Shaping a minibinder against a DNA repair methyltransferase

The target is methylated-DNA--[protein]-cysteine S-methyltransferase from Paraburkholderia, or possibly one domain of it.

Target sequence: MVPGYAFPTPLGTVNLRIEDDYVTALELANDSVGGFRNPPSQQRSPRLCELVAGELQEYLEARRRSFTFPFYLRGTPFQRQVWNLVYAIPYGCCVPYQSIAVKLGVGRAGAEDVRVAIVKNPIAIVIPCHRVRLPAGTVPNENFNARMALRTLERADCE

Starting binder, 67 residues: SLSPEEKKEREAEFFRLLKAANATYREYMEALRKYARGENVTPEELEKKLDEFAEDTKALLDNLKQN

Folding the sequences together gives this model.
Amino acid sequence: MVPGYAFPTPLGTVNLRIEDDYVTALELANDSVGGFRNPPSQQRSPRLCELVAGELQEYLEARRRSFTFPFYLRGTPFQRQVWNLVYAIPYGCCVPYQSIAVKLGVGRAGAEDVRVAIVKNPIAIVIPCHRVRLPAGTVPNENFNARMALRTLERADCE
Amino acid sequence: SLSPEEKKEREAEFFRLLKAANATYREYMEALRKYARGENVTPEELEKKLDEFAEDTKALLDNLKQN
Repeated sequence: MVPGYAFPTPLGTVNLRIEDDYVTALELANDSVGGFRNPPSQQRSPRLCELVAGELQEYLEARRRSFTFPFYLRGTPFQRQVWNLVYAIPYGCCVPYQSIAVKLGVGRAGAEDVRVAIVKNPIAIVIPCHRVRLPAGTVPNENFNARMALRTLERADCE
Repeated sequence: SLSPEEKKEREAEFFRLLKAANATYREYMEALRKYARGENVTPEELEKKLDEFAEDTKALLDNLKQN
């Protein structure tokens, strides 16, 4: 599926997918927006895209802690269970991924599957995977840097 | 690991850089909206605002990479 929309933010380019008036993907590229040279030849954005961009702006200014725009999680039943538990982690909190595994009752054997599901989060920030501690080296450096920035913004203590 | 004082300094620098990037982002987005509406914003003014925003965003991301 080709992403429908891209816009810059202070933390990099956001790529957004919208299907049937729901956000189904949100990816933060964690890149310098200096390469973003897309002046508006496209004057029409879906109102949902504008809503998402506006709410993200408020979040990055620390004026918003939760989002109102509609989203839909596409994934396996197990992935959705993991993402729903991650979604419930409050702003400014941080928990180890093992806590998610305990809540699901999958024990140590299933903890790796939980970790993989967290990495595959399709809707960054809204599903707040940055509030979940993962072992070092689990994600690429640019993704790790974005997670740390979001934790610092929220003043989350992840020690 | 960092001392408590070093952690406070890093956090302060992060928020300083984020505040700057948020400000230039707001200016860029306002200019972009005006341009899209056909108001008095030239492509050159829009490009200048984007450049200012991009510089602040780069500074923020470079700071994150050092940590």

The site centres on target P8, T9, P10 and L11, where a strand runs into a loop. Around it lie the stretch from N30 to R37 and helical surfaces bearing E61, A149 and T152. The binder meets it with two helices.

All structures and changes in binding here are computed, and none is measured. Each design applies its swaps to the incumbent, the best design so far. Target residues are marked "target"; all others belong to the binder.

Q: True or false: R26Q+A54F+L60M strengthens predicted binding to the target.

A: False; predicted binding gets far weaker. In the starting design, R26 on helix 1 forms a salt bridge with target E61, while A54 and L60 on helix 2 rest against target V33 and L11. The variant cannot be placed reliably on the target. Lost charge pairing or crowding by phenylalanine could be responsible, but no swap is isolated.

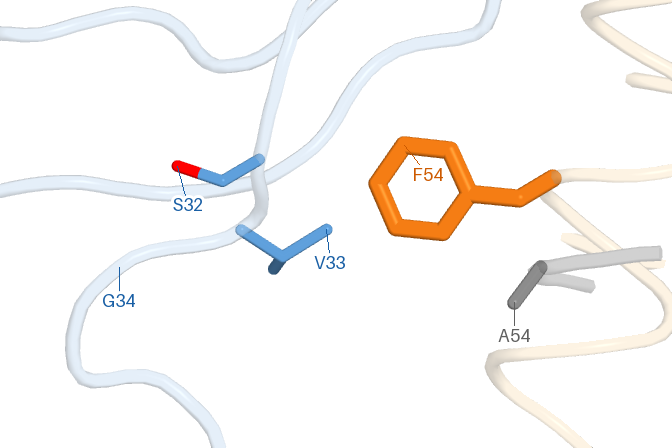
A54F beside target S32, V33 and G34, with the old side chain gray, the new one orange and target residues blue. These views use one predicted model apiece and draw its polar contacts as dashes; a bond that most other predictions lack is treated as absent in the text.

Q: Where does N22S+T57R+N63F land relative to the incumbent?

A: Below it, by prediction. On helix 1, the shorter S22 still touches target E61 but loses asparagine's hydrogen bond to the backbone of target L60. On helix 2, R57 bonds to the backbone of target T9 and trades target V33 for G12. Position 63 makes no lasting contact either way. Packing by A21, F53 and L61 also thins, so the cost may be shared.

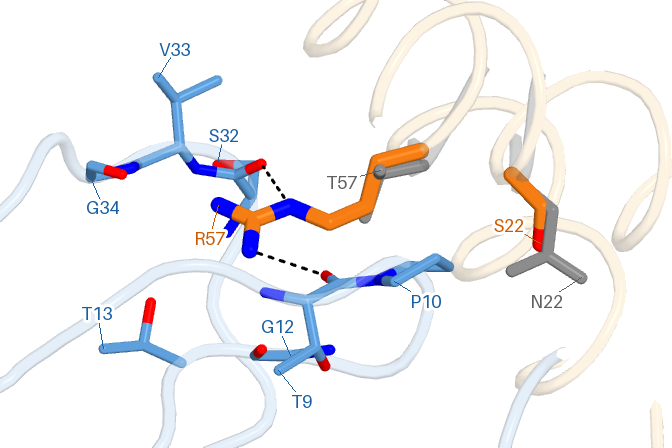
T57R and N22S, shown with target T9, P10, G12 and V33.

Q: Give me a call on F14Y: keep, cut, or indifferent?

A: Cut; modelled binding worsens. This helix 1 ring still lies against target A149 and T152, and its new hydroxyl bonds to the backbone of target A149. Taking a hydroxyl out of water may cost more here than that bond repays.

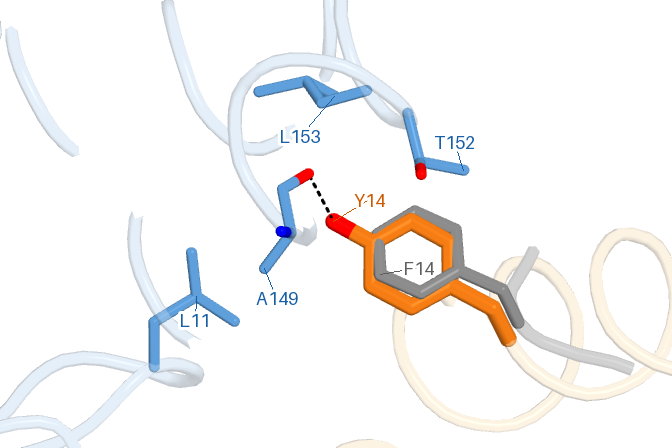
F14Y among target L11, A149, T152 and L153.

Q: Is L64F a gain, a loss, or neutral for predicted binding?

A: Neutral. Near the end of helix 2, phenylalanine keeps leucine's contact with target A149 and also reaches target N145. Elsewhere, Y25 loses its hydrogen bond to the backbone of target P8. The larger side chain seems to fit without net benefit, and leucine stays.

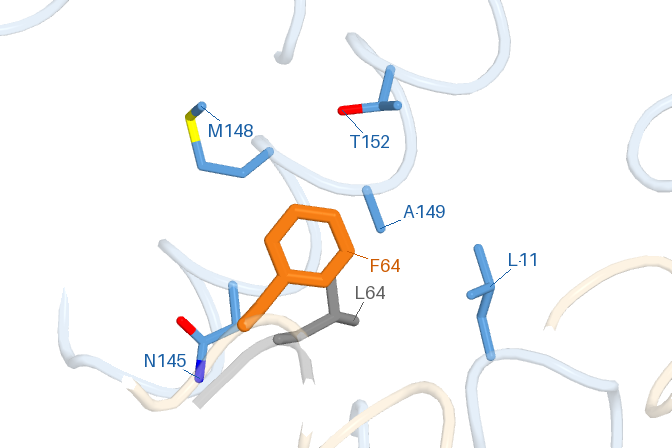
L64F near target N145, M148 and A149.

Q: What's the verdict on F53V+T57H+L64K?

A: Unfavourable, with far weaker predicted binding. F53 on helix 2 covers target P8, T9, P10 and V33, whereas valine only grazes target T9. H57 lies against target P10, L11 and G12, and K64 adds contact with target M148 and a hydrogen bond to target T152. Removing the central ring is a plausible cause, though the swaps come together.

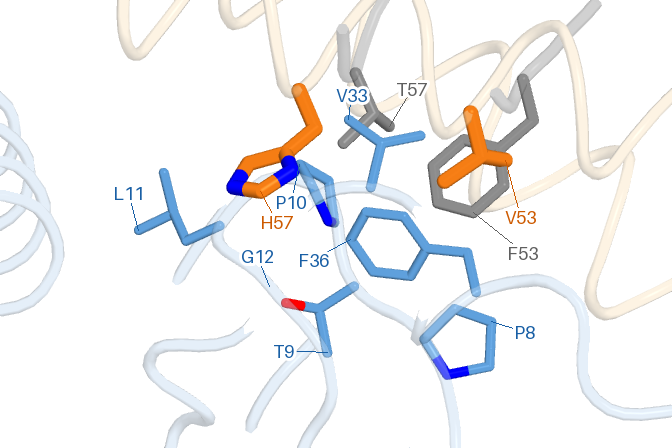
T57H and F53V with target P8 through G12 and V33.

Q: May I ask whether L50F reduces how well the binder holds the target?

A: No, the predicted hold becomes firmer, and this design becomes the incumbent. Leucine on helix 2 only brushes target F36 and R37; phenylalanine settles against both, plus target V33 and G34. L46 picks up target P39, while A54 and T57 leave target V33. The broad ring probably fills space that leucine cannot reach.

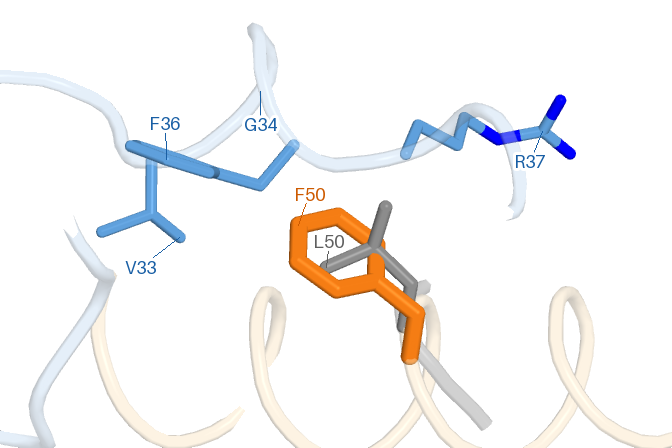
L50F beside target V33, G34, F36 and R37.

Q: True or false: F50H strengthens predicted binding.

A: False; it is expected to weaken. Histidine bonds to the backbone of target F36 but gives up phenylalanine's packing, and L46 and T57 lose touch with target P39 and P10 respectively. This patch appears to value nonpolar coverage above a polar bond.

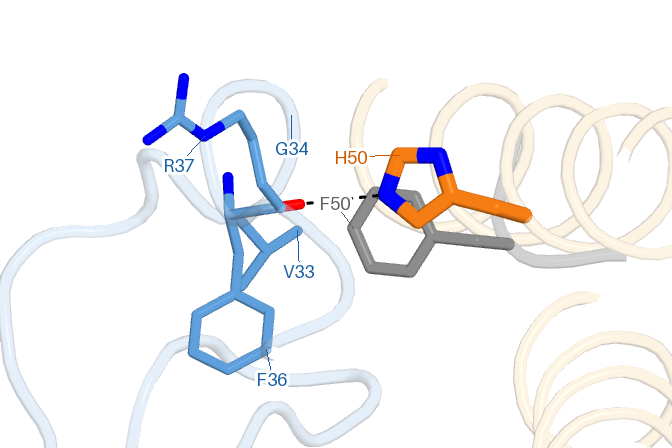
F50H beside target V33, G34, F36 and R37.

Q: Where does R10I+E47Q+T57Q land relative to the incumbent?

A: Above it in predicted binding, so all three swaps join L50F in the new incumbent. T57 touches only target P10; the longer glutamine also meets target V33 and hydrogen-bonds to the backbones of target T9 and V33. L60 and L61 add packing, while F50 loses some. Q47 on helix 2 gives up a salt bridge to target R37, and position 10 on helix 1 has no stable contact before or after. Q57 is the visible candidate, but its share is not isolated.

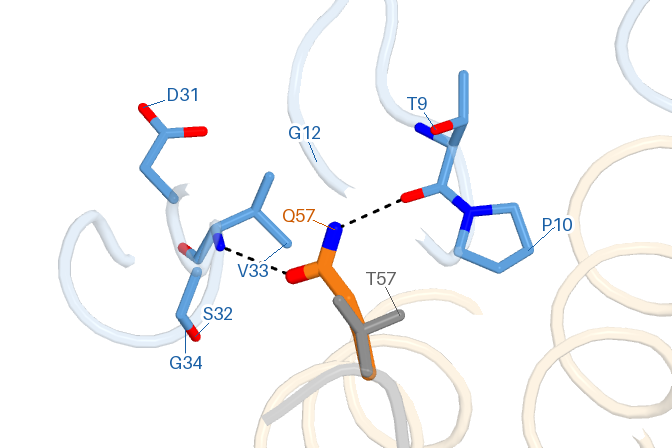
T57Q with target T9, P10, S32 and V33.

Q: Your call on Y25W+K34A+T42S: keep, cut, or indifferent?

A: Indifferent; computed binding is flat, and the incumbent stays. On helix 1, tryptophan preserves tyrosine's bond to the backbone of target P8 and its packing against target T9, P10 and Q57, and adds target L60. Either ring can donate a hydrogen bond, which may explain the tolerance. Position 34 on helix 1 and position 42 in the loop remain unengaged.

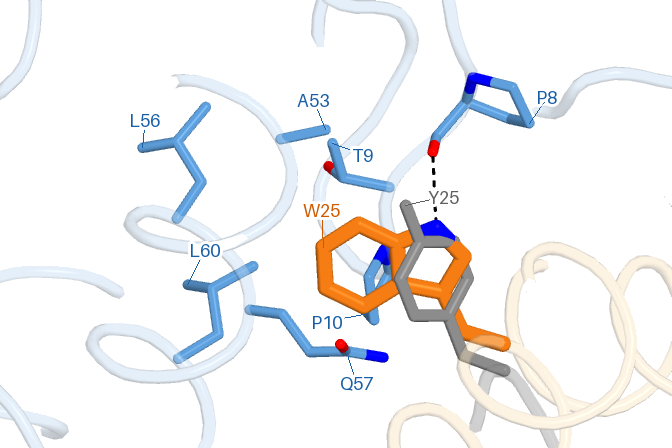
Y25W among target P8, T9, P10, Q57 and L60.

Q: How would you label Q57Y: gain, loss, or neutral?

A: A predicted loss. Tyrosine spreads over target P10, L11, G12 and V33 but lacks glutamine's backbone bonds. Both L60 and L61 come away from target L11, and L60 also leaves target P10. The bulky ring may make its contacts at its neighbours' expense.

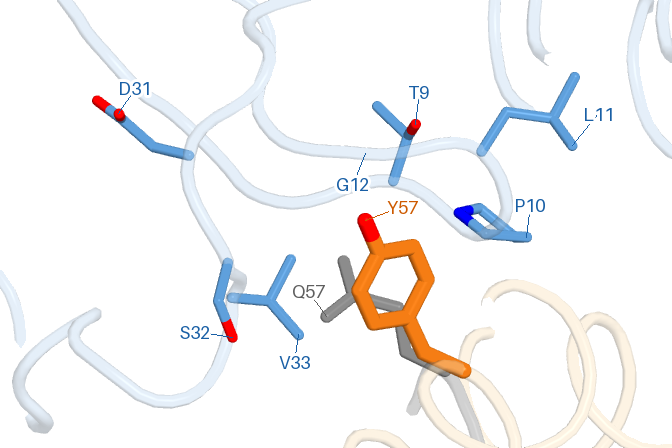
Q57Y with target P10, L11, G12 and V33.

Q: What's the verdict on L61Y?

A: Neutral. Predicted binding is about unchanged, so leucine stays. On helix 2, tyrosine keeps target D31 and S32 but drops target L11 and N30. Q57 loses its bond to target T9, while Y35, F50 and F53 gain packing. These shifts may roughly cancel.

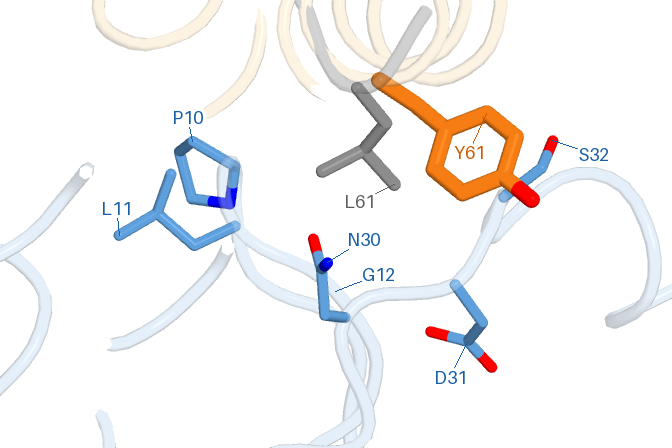
L61Y near target L11, N30, D31 and S32.

Q: If you don't mind my asking, does F53L loosen the binder's hold?

A: Yes, the modelled hold is reduced. Leucine touches the same target P8, T9 and P10, but Y25 and Q57 lose their bonds to the backbones of target P8 and V33 respectively. A flat aromatic face suits proline rings, and it may also keep neighbouring side chains seated.

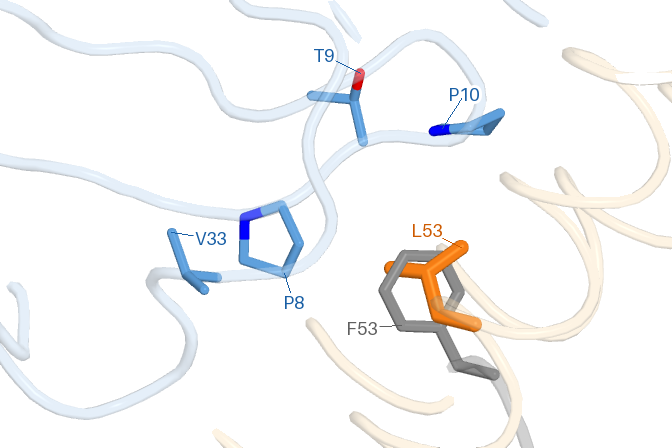
F53L with target P8, T9, P10 and V33.

Q: True or false: Q57V strengthens predicted binding.

A: False; the prediction is essentially unchanged, and glutamine stays. Valine nestles against target P10, S32 and V33 with no side-chain hydrogen bonds, while Y28 gains a bond to target N38. Glutamine's backbone bonds therefore look replaceable, perhaps by compact packing and adjustments elsewhere.

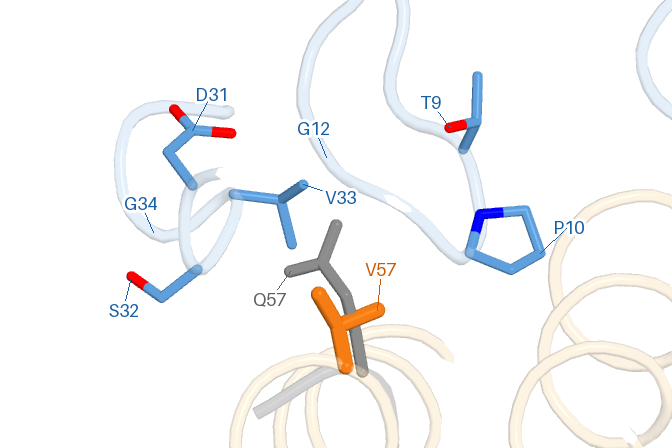
Q57V with target T9, P10, S32 and V33.

Q: Where does L18V+R26I+F53V land relative to the incumbent?

A: Far below it in predicted binding. V53 no longer reaches target P10, and I26 exchanges the salt bridge with target E61 for contact with target Q57. Position 18 on helix 1 only skims the surface either way. Y25 also loses its bond to target P8. Losing both ring and charge probably matters, in unknown proportions.

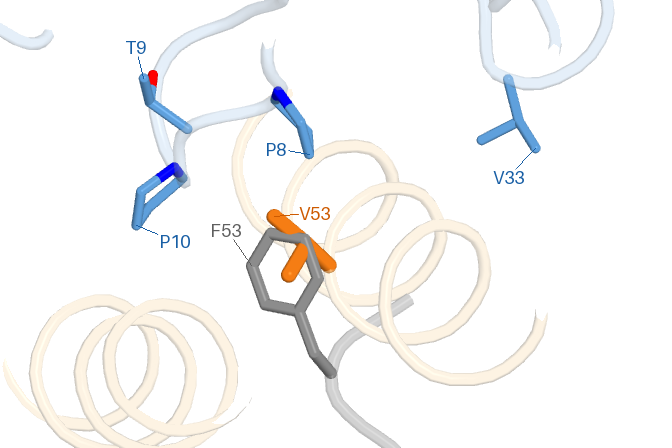
F53V with target P8, T9, P10 and V33.

Q: Give me a call on F50N+D51A+L61K: keep, cut, or indifferent?

A: Cut; binding is predicted to worsen. N50 loses the ring's contact with target V33, and K61 leaves target L11 and only grazes target N30, D31 and S32. Position 51 on helix 2 has no lasting contact in either form. Polar side chains seem poor substitutes for this nonpolar packing, though their separate costs are unknown.

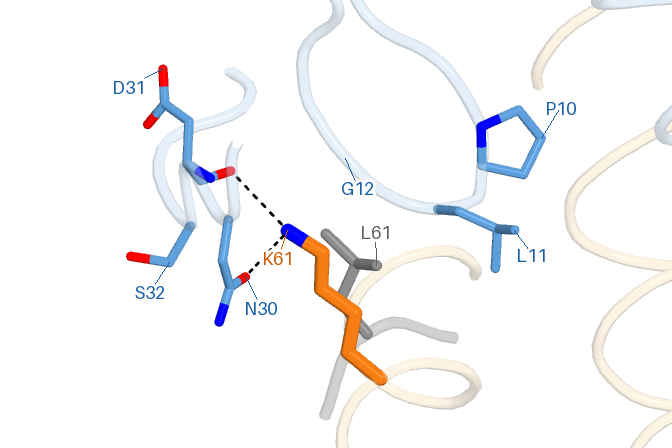
L61K near target L11, N30, D31 and S32.

Q: Is R26N+F53N+Q57N a gain, a loss, or neutral?

A: A large predicted loss. N26 offers target E61 a hydrogen bond in place of a salt bridge, N53 scarcely reaches target P8, and N57 keeps target T9 and P10 but loses target V33. The binder shifts on the target, and Y25 loses its backbone bond. Small polar side chains may leave too little surface to anchor it.

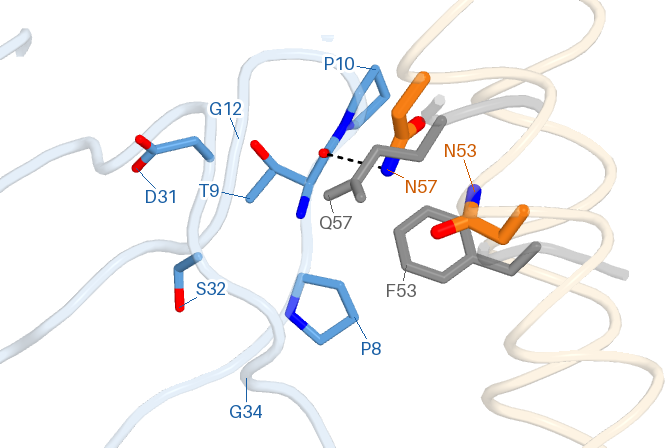
Q57N and F53N with target P8, T9, P10 and G12.

Q: What's the verdict on Q47E?

A: Neutral. Computed binding holds level, and Q47 stays. Restoring glutamate restores the salt bridge with target R37, while Q57 moves a backbone bond from target T9 to target P10. Water may compete for this charge pair. The result also suggests that E47Q contributes little to the earlier gain.

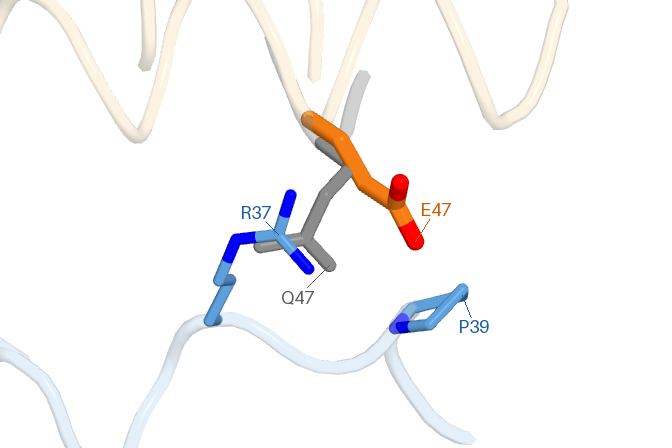
Q47E beside target R37 and P39.

Q: May I ask whether E11R+A54V+L64P reduces the binder's hold?

A: Yes, the predicted hold is greatly reduced. On helix 1, E11 only brushes target T152; arginine presses against it and target R155, bringing positive charges together. V54 loses alanine's faint contact with target V33 and G34. P64 loses target A149, and proline can disrupt a helix. Repulsion and helix distortion are both plausible, and neither is isolated.

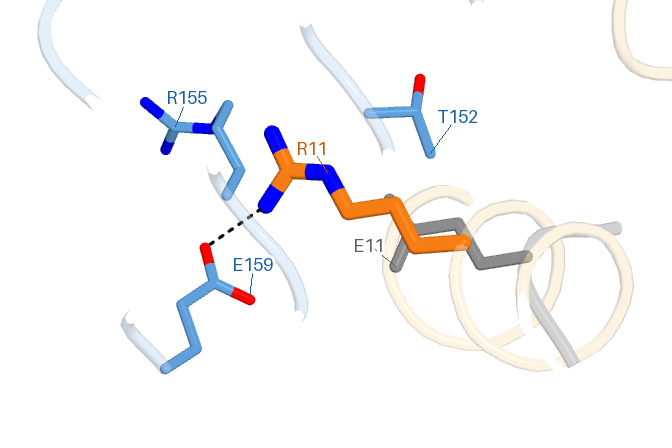
E11R near target T152, R155 and E159.

The best design overall carries R10I+E47Q+L50F+T57Q, and its predicted binding is far better than the start's, with a confidently modelled interface.

Final sequence: SLSPEEKKEIEAEFFRLLKAANATYREYMEALRKYARGENVTPEELQKKFDEFAEDQKALLDNLKQN

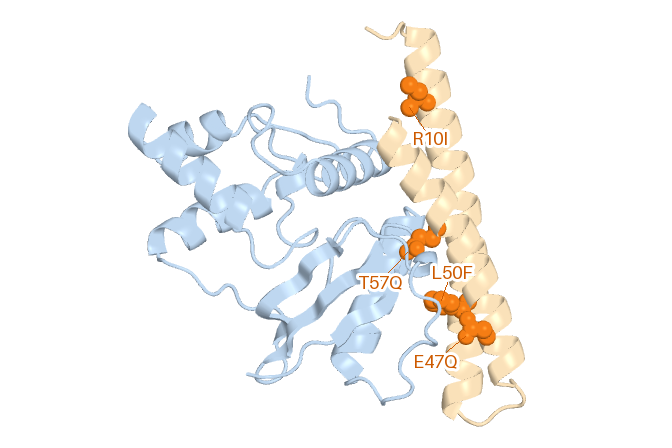
The whole final complex, with the target pale blue, the binder pale orange and side chains that differ from the start as orange spheres.

The predictions favour aromatic cover over target P8, T9 and P10. Phenylalanine at 53 outperforms leucine, and every design with valine or asparagine there fares far worse, albeit alongside other swaps. At 25, tyrosine or tryptophan supplies both a ring and a bond to the target backbone. Phenylalanine is also preferred at 50, by target V33, where it gives the only gain from a single swap, and at 14, by target A149 and T152.

Around these rings, the predictions favour a modestly sized residue at 57, glutamine or valine, and leucines at 60, 61 and 64 provide nonpolar packing, with tyrosine tolerated at 61 and phenylalanine at 64. The best design also retains F15 against target T152, L153 and R155, N22 bonded to the backbone of target L60, and R26 paired with target E61, though none of these three is tested alone. A salt bridge from 47 appears optional.

The predictions argue against more polar rings at 14 and 50, smaller side chains at 53 and a bulky ring at 57. Less certainly, they discourage positive charge near target R155, lysine at 61 and proline at 64. On this surface, a new hydrogen bond does not by itself mean better predicted binding, so look first at whether the packing survives.